The site on this bacterial sulfurtransferase, a TusA family protein, posed a mixed chemical problem. Its strands exposed aliphatic side chains and a tyrosine alongside arginines and glutamates, so an antibody Fv had to cover nonpolar surface while accommodating charges of both signs. All structures and effects on binding described here came from a computational model, and none was measured.

Target sequence: MLDGSGLPLTCANLTPLMKERIRELQSGQVLEVLADDPAAREGVPAWSRLTGNELLATVELDADRTRFYLRKK

Starting Fv: VH: QVQLVESGGGLVQPGGSLRLSCAASGLTFSDYHMNWVRQAPGKGLEWVSVIFTDGDTLYADSVKGRFTISRHNSKNTLYLEMNSLRPEDTAVYYCARESPGTIHTLDVWGQGTTVTVSS VL: DIQLTQSPSSLSASVGDRVTITCQASQDIRDLLNWYQQKPGKAPKLLIYDATTLQTGVPSRFSASGSGTDFTFTISSLQPEDIATYYCQHPSPTTPNLLTFGGGTKVEIK

Co-folded model of the target and the binder:
Amino acid sequence: MLDGSGLPLTCANLTPLMKERIRELQSGQVLEVLADDPAAREGVPAWSRLTGNELLATVELDADRTRFYLRKK
Amino acid sequence: QVQLVESGGGLVQPGGSLRLSCAASGLTFSDYHMNWVRQAPGKGLEWVSVIFTDGDTLYADSVKGRFTISRHNSKNTLYLEMNSLRPEDTAVYYCARESPGTIHTLDVWGQGTTVTVSS
Amino acid sequence: DIQLTQSPSSLSASVGDRVTITCQASQDIRDLLNWYQQKPGKAPKLLIYDATTLQTGVPSRFSASGSGTDFTFTISSLQPEDIATYYCQHPSPTTPNLLTFGGGTKVEIK
């Protein structure tokens, strides 16, 4: 369930998209987020802490791109 | 229903090459991450490679540089191109689909295709 | 890299017995562990994901528990059709080796 491919998501744009997409999930389901801004490596963990959606994993693909796995609370 | 069918296995000499195919039906193929998993005779399961829906790929260390995973979404087909084959690559090769809304859970598997690497 | 150690490597039990298989991870993996069944000559089949959740269509005699490093898979009443090898699997989200399988546990009927 990856839907962030081909979309450059920045930290400034990332929060509204994650909020919209995670609302479409049921509790316990996993949202996968591809981000191409290194700033997301701070922003996504912060968003996880603020919202209570669990950050299960972070996979750094290269210097800029990261995959995040978030479980809806 | 959802079905995955592997093909292209066979006997090949060490140093040879082989291309496996996995034909998918009953799904919107482009929505799923796809994996290859192999099983040597009498042994356990070993992950080989994944291709993500965006085209990114990851490989097990044992095959990195020798194998190439690819997909053709309009043909509903997953591929594994195997080069520089070694006897330890002898296995049944399965293709498998990742379950939506989970983290890398393999919910649909093909029947497997057998690759034998021998002199 | 994360390693998964299954115990026992094989077992024999009678129909109706309670069967317990363990999987131990080399480090804390939360609840990110799946269980697969592979019958002789067949492809693996997903039974349980996220440590405890039964896949749709899987009989209720199958269950699993655990978190962190110690995981347990249970067949509450062994049936003849449960002859298989059972594998645990972790999606390794912090390394390039994305999926790790345990060595398997072969279950046979006495």

H: and L: mark heavy- and light-chain residues, and target residues have no prefix. Numbering is sequential along each chain and follows no antibody scheme. Each trial was compared with the parent sequence, the best design up to that point.

## Trial 1: H:D56V and H:I103W

H:D56 in CDR-H2 formed salt bridges with R65 and R67, while H:I103 in CDR-H3 rested against L56 and Y69. Changing them to valine and tryptophan was predicted to impair binding severely. The model could not place the variant reliably, leaving no new contacts to interpret. The lost charge, the added bulk or both may have been responsible, and the starting sequence remained the parent.

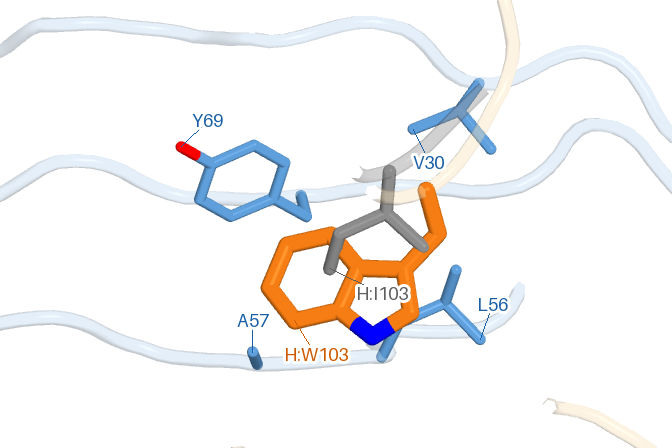
H:I103W is shown with target residues V30, L56, A57 and Y69, with the old side chain in gray, the new one in orange and the target's residues in blue. In every panel, a dashed line is a polar contact in that particular model; the description keeps to bonds found in a majority of the models.

## Trial 2: H:G101N and H:I103L

Both substitutions lay in CDR-H3, where H:G101 made a backbone-to-backbone hydrogen bond with V30 and H:I103 touched L56 and Y69. The pair was predicted to improve binding and entered the parent sequence.

H:N101 preserved the backbone bond and added packing against Q29. H:L103 reached A57 as well as L56 and Y69, although H:H104 lost its hydrogen bond to Y69. Asparagine supplied a side chain where there had been none, and leucine, branching farther from the backbone than isoleucine, may have fitted the nonpolar patch better. Their separate contributions were not resolved.

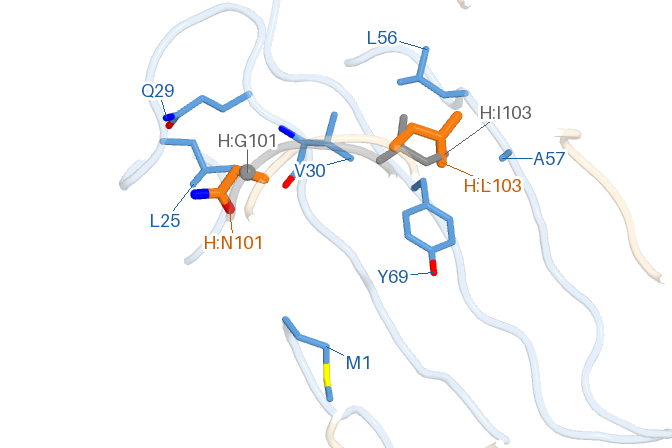
H:G101N and H:I103L are shown with target residues including Q29, V30, L56, A57 and Y69.

## Trial 3: H:H33N and H:T102V

H:H33 in CDR-H1 both hydrogen-bonded to E32 and packed against it, whereas H:T102 in CDR-H3 only grazed V30. Asparagine and valine at these positions were computed to be unfavorable and were dropped.

H:N33 kept the hydrogen bond without the packing, and H:V102 remained peripheral. A salt bridge between L:D50 and R71, also seen in the starting complex, reappeared. Loss of the histidine ring was a plausible cost, though the valine could have contributed.

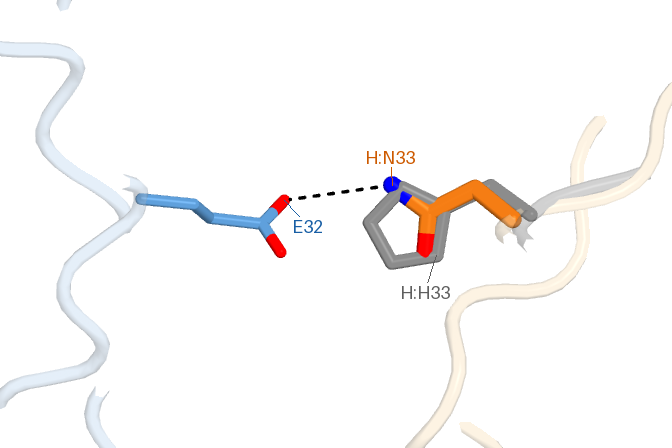
H:H33N is shown beside target residue E32.

## Trial 4: H:L58F

H:L58 in CDR-H2 made only glancing contact with V59 and L61. The model predicted that phenylalanine here would impair binding, and leucine stayed.

The ring did pack against L61, but H:L103 lost contact with A57 and H:H104 with Y69. Extra bulk at the edge apparently disturbed the seating of CDR-H3, trading central contacts for a peripheral one.

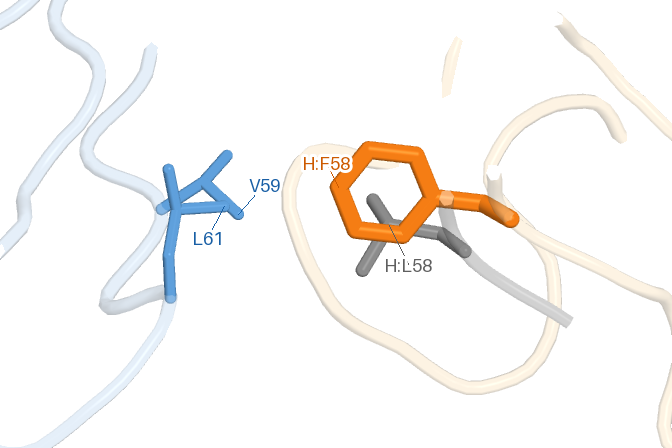
H:L58F is shown with target residues V59 and L61.

## Trial 5: H:D56E

This substitution lengthened the acidic side chain that bridged R65 and R67 by one methylene. Despite conserving the charge, it was predicted to be damaging and was not kept.

H:E56 paired with R65 alone. The shorter aspartate probably held its carboxylate where both arginines could reach it, suggesting that placement mattered along with charge.

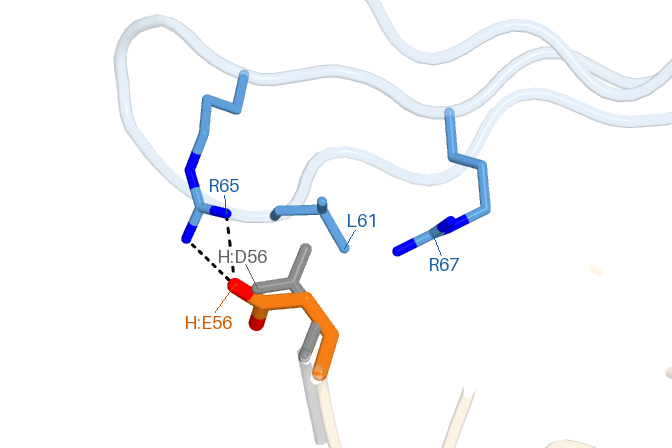
H:D56E is shown with target residues L61, R65 and R67.

## Trial 6: H:H104F

In the parent sequence, H:H104 in CDR-H3 lay against Y69 but no longer hydrogen-bonded to it. Phenylalanine was predicted to be advantageous and was carried forward.

H:F104 retained the Y69 contact and extended to V59. With histidine's polar atoms no longer bonding to the tyrosine, a slightly larger, nonpolar ring probably made a better cover for these side chains.

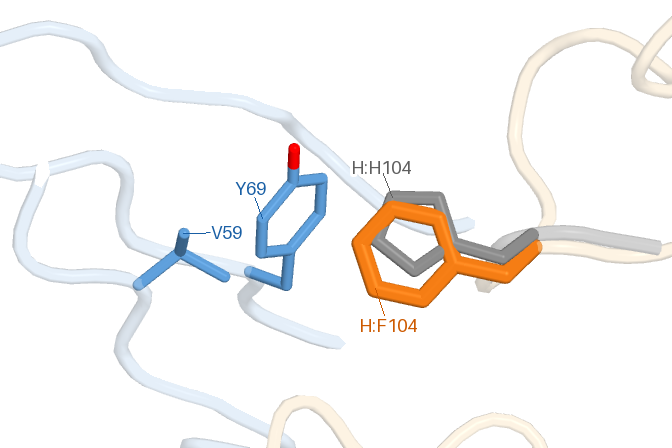
H:H104F is shown with target residues V59 and Y69.

## Trial 7: H:F52M and H:L103V

H:F52 in CDR-H2 leaned on R67, and H:L103 spanned L56, A57 and Y69. Methionine and valine in their places were computed to be strongly unfavorable, so the parent sequence stood.

H:M52 still touched R67, but H:V103 lost A57, which H:F104 picked up. H:N101 lost its Q29 packing and its backbone-to-backbone bond with V30, and H:H33 stopped packing against E32. The shorter valine may have let CDR-H3 shift, although removal of the aromatic ring could also have mattered.

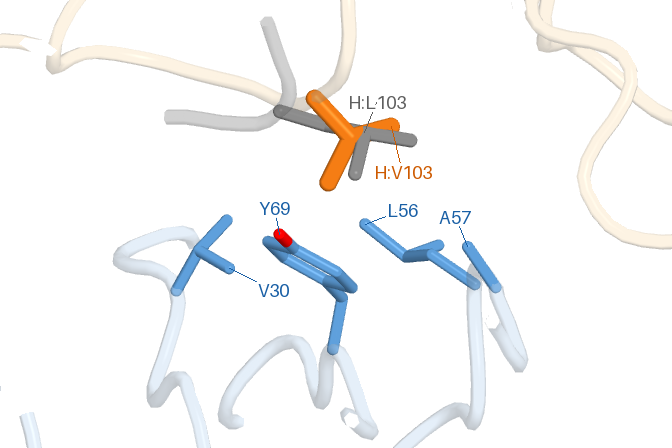
H:L103V is shown with target residues V30, L56, A57 and Y69.

## Trial 8: H:T102P and L:D31W

H:T102 brushed V30, while L:D31 in CDR-L1 formed a salt bridge with R71. A large impairment of binding was predicted for proline and tryptophan together, and neither was retained.

H:P102 had no persistent target contact, and L:W31 exchanged the salt bridge for packing against L56. H:F52 gained L61 and H:F104 gained A57, but H:H33 lost its E32 packing, and H:N101 lost both Q29 and the backbone pairing with V30. Proline may have distorted the loop beside that pairing, while tryptophan removed a charged anchor. Either could have driven the result.

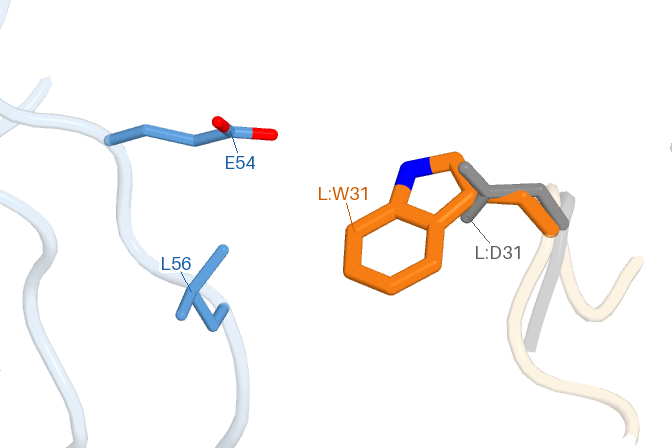
L:D31W is shown with target residues E54 and L56, with the old binder laid onto the new pose.

## Trial 9: H:F52L and L:P93Y

These substitutions replaced the ring against R67 and the CDR-L3 proline against A57. The combination was predicted to be highly damaging and was discarded.

H:L52 still met R67, and L:Y93 reached A57, V59 and Y69, so the contacts alone did not explain the outcome. Possible costs included losing a flat aromatic face beside the arginine and losing proline's restraint on the loop.

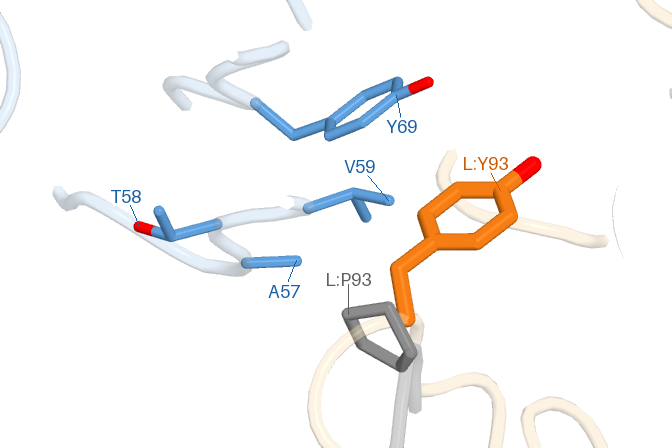
L:P93Y is shown with target residues A57, T58, V59 and Y69.

## Trial 10: H:F104W and L:P93L

H:F104 covered V59 and Y69, near the contact between L:P93 and A57. Tryptophan and leucine here were computed to be unfavorable, leaving the parent sequence unchanged.

H:W104 added A57 and L:T95 gained V59, but L:L93 only skimmed L56, A57 and T58. H:N101 also lost a side-chain hydrogen bond that it made to the V30 backbone in the parent. The larger residues may have competed for space around A57, though neither was tested alone.

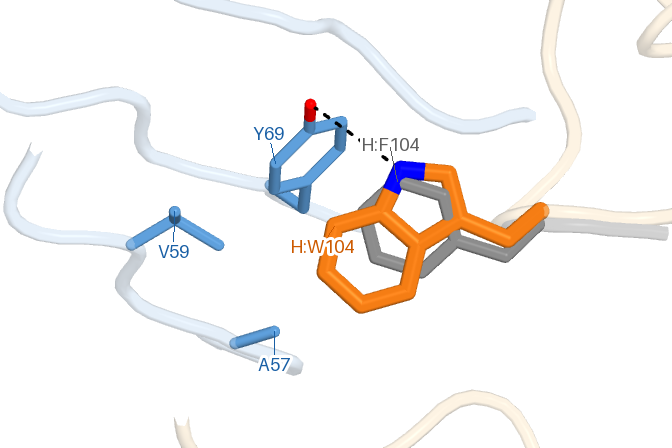
H:F104W is shown with target residues A57, V59 and Y69.

## Trial 11: H:L103W

Tryptophan was now introduced by itself in place of the leucine that contacted L56, A57 and Y69. It was predicted to impair binding sharply, and leucine was kept.

H:W103 touched the same residues, but the side-chain hydrogen bond from H:N101 to the V30 backbone disappeared. The indole was probably too bulky to sit here without displacing the loop, which may also have contributed in trial 1.

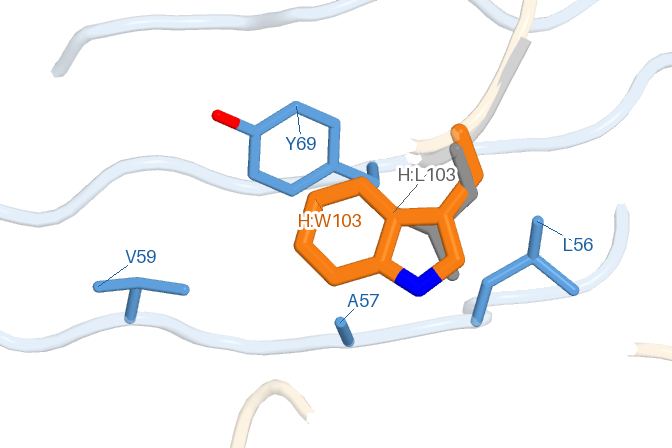
H:L103W is shown with target residues L56, A57, V59 and Y69.

## Trial 12: H:H33Y

Tyrosine replaced the histidine that packed against E32 and hydrogen-bonded to it. The computed effect was strongly unfavorable, and the substitution was rejected.

H:Y33 hydrogen-bonded to E32 and Y69 and packed against Y69, while L:P93 gained T58. However, packing against E32 vanished, and H:N101 lost Q29 and both hydrogen bonds to V30. The longer side chain appeared to win its contacts by pushing CDR-H3 off that strand.

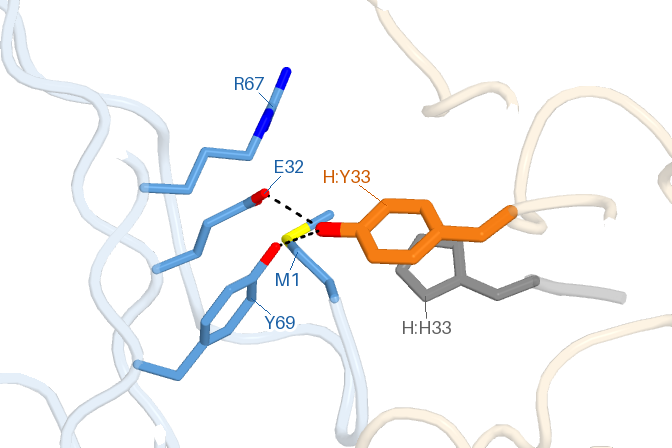
H:H33Y is shown with target residues M1, E32, R67 and Y69.

## Trial 13: H:D54L and H:D56M

In CDR-H2, H:D54 paired with R67, and H:D56 with both R65 and R67. Making both positions hydrophobic was predicted to be severely damaging, and the aspartates stayed.

No dependable model of the complex emerged. The arginines had presumably been left without countercharges, a reading consistent with the other trials that altered H:D56, although the share due to H:D54 was unknown.

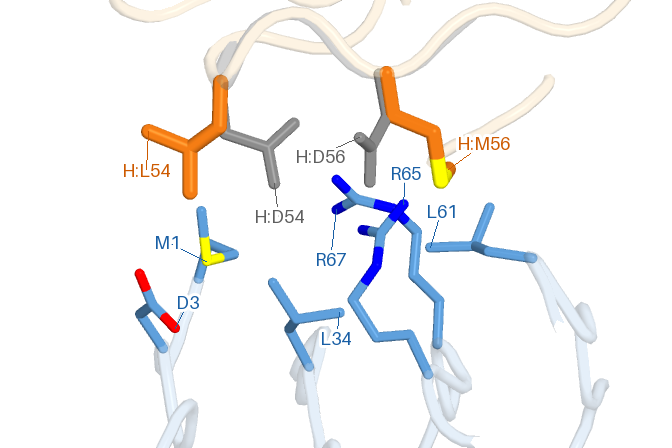
H:D54L and H:D56M are shown with target residues including L61, R65 and R67, with the variant laid onto the earlier design's pose.

## Trial 14: H:N101L and H:L103M

H:N101 packed against Q29 and bonded to the V30 backbone through both its own backbone and its side chain, while H:L103 lay across L56, A57 and Y69. Leucine and methionine were together predicted to impair binding and were not adopted.

H:L101 kept only the backbone pairing, whereas H:M103 preserved leucine's contacts. This pointed toward loss of the asparagine amide as the cost, without excluding a penalty for methionine's flexibility.

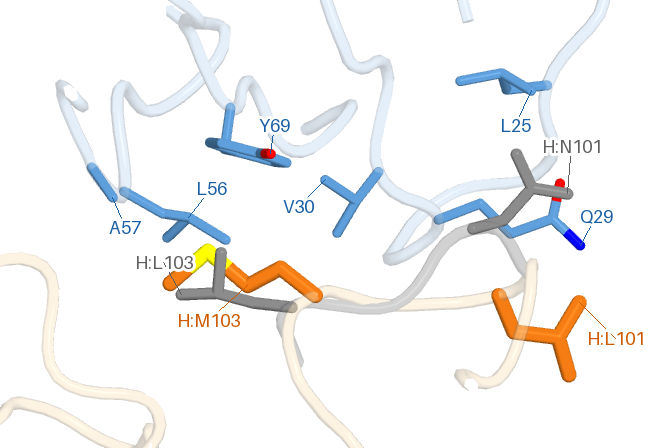
H:N101L and H:L103M are shown with target residues L25, Q29, V30, L56, A57 and Y69.

## Trial 15: H:T102Y

Here tyrosine replaced the threonine that sat in marginal contact with V30. The change was computed to be unfavorable, so threonine remained.

H:Y102 merely brushed G28, Q29 and V30, and neighboring H:N101 lost its side-chain hydrogen bond to V30. Like valine and proline before it, tyrosine found no firm contact. Threonine may have served mainly to support the loop's shape.

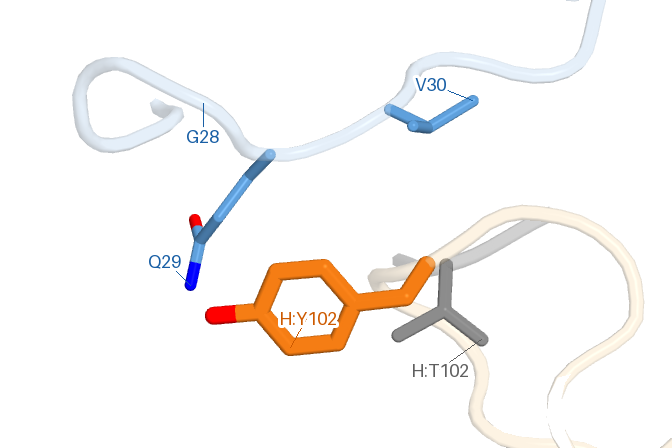
H:T102Y is shown with target residues G28, Q29 and V30.

## Trial 16: H:F52Y

This substitution added a hydroxyl to the ring resting on R67. It was predicted to be damaging and was set aside.

H:Y52 packed against R67 as before, so the contacts offered no explanation. The hydroxyl gained no hydrogen bond to the target and may have been costly to desolvate.

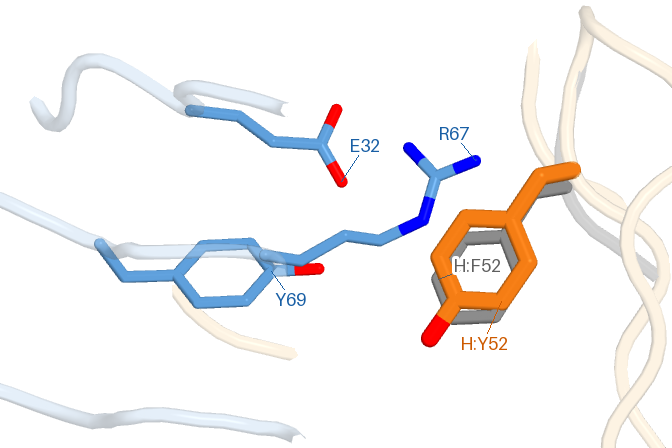
H:F52Y is shown with target residues E32, R67 and Y69.

## The resulting design and the target's preferences

The best design came from trial 6 and carried H:G101N, H:I103L and H:H104F, all in CDR-H3. Its interface was modelled with confidence, and its predicted binding was greatly improved over the start.

Final Fv: VH: QVQLVESGGGLVQPGGSLRLSCAASGLTFSDYHMNWVRQAPGKGLEWVSVIFTDGDTLYADSVKGRFTISRHNSKNTLYLEMNSLRPEDTAVYYCARESPNTLFTLDVWGQGTTVTVSS VL: DIQLTQSPSSLSASVGDRVTITCQASQDIRDLLNWYQQKPGKAPKLLIYDATTLQTGVPSRFSASGSGTDFTFTISSLQPEDIATYYCQHPSPTTPNLLTFGGGTKVEIK

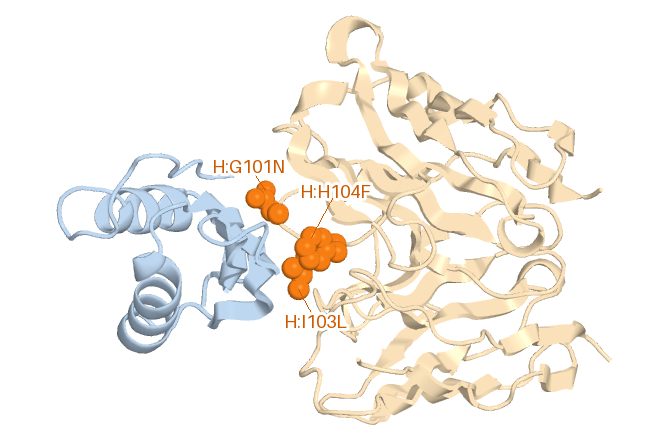
The whole final complex is shown with the target in pale blue, the binder in pale orange and the side chains that differ from the start as orange spheres.

The predictions favored moderately sized hydrophobic residues over the target's nonpolar patch: leucine at H:103 against L56, A57 and Y69, and phenylalanine at H:104 against V59 and Y69. L:L32 and L:P93 added packing against L56 and A57. Beside this patch, they favored asparagine at H:101, whose amide and backbone both bonded to the V30 backbone, and a compact histidine at H:33 against E32.

At the charged margins, the preferred design placed aspartates at H:54 and H:56 opposite R65 and R67, with H:F52 resting on R67. L:R30 paired with E54 and L:D31 with R71, although neither bridge was tested in isolation.

The predictions argued against removing the CDR-H2 acids, lengthening H:D56, adding a hydroxyl at H:52, or putting bulky aromatics at H:33, H:58, H:102 or H:103. New contacts were a poor guide to predicted binding when they came at the expense of the hydrogen bonds between H:N101 and V30 or the packing of CDR-H3.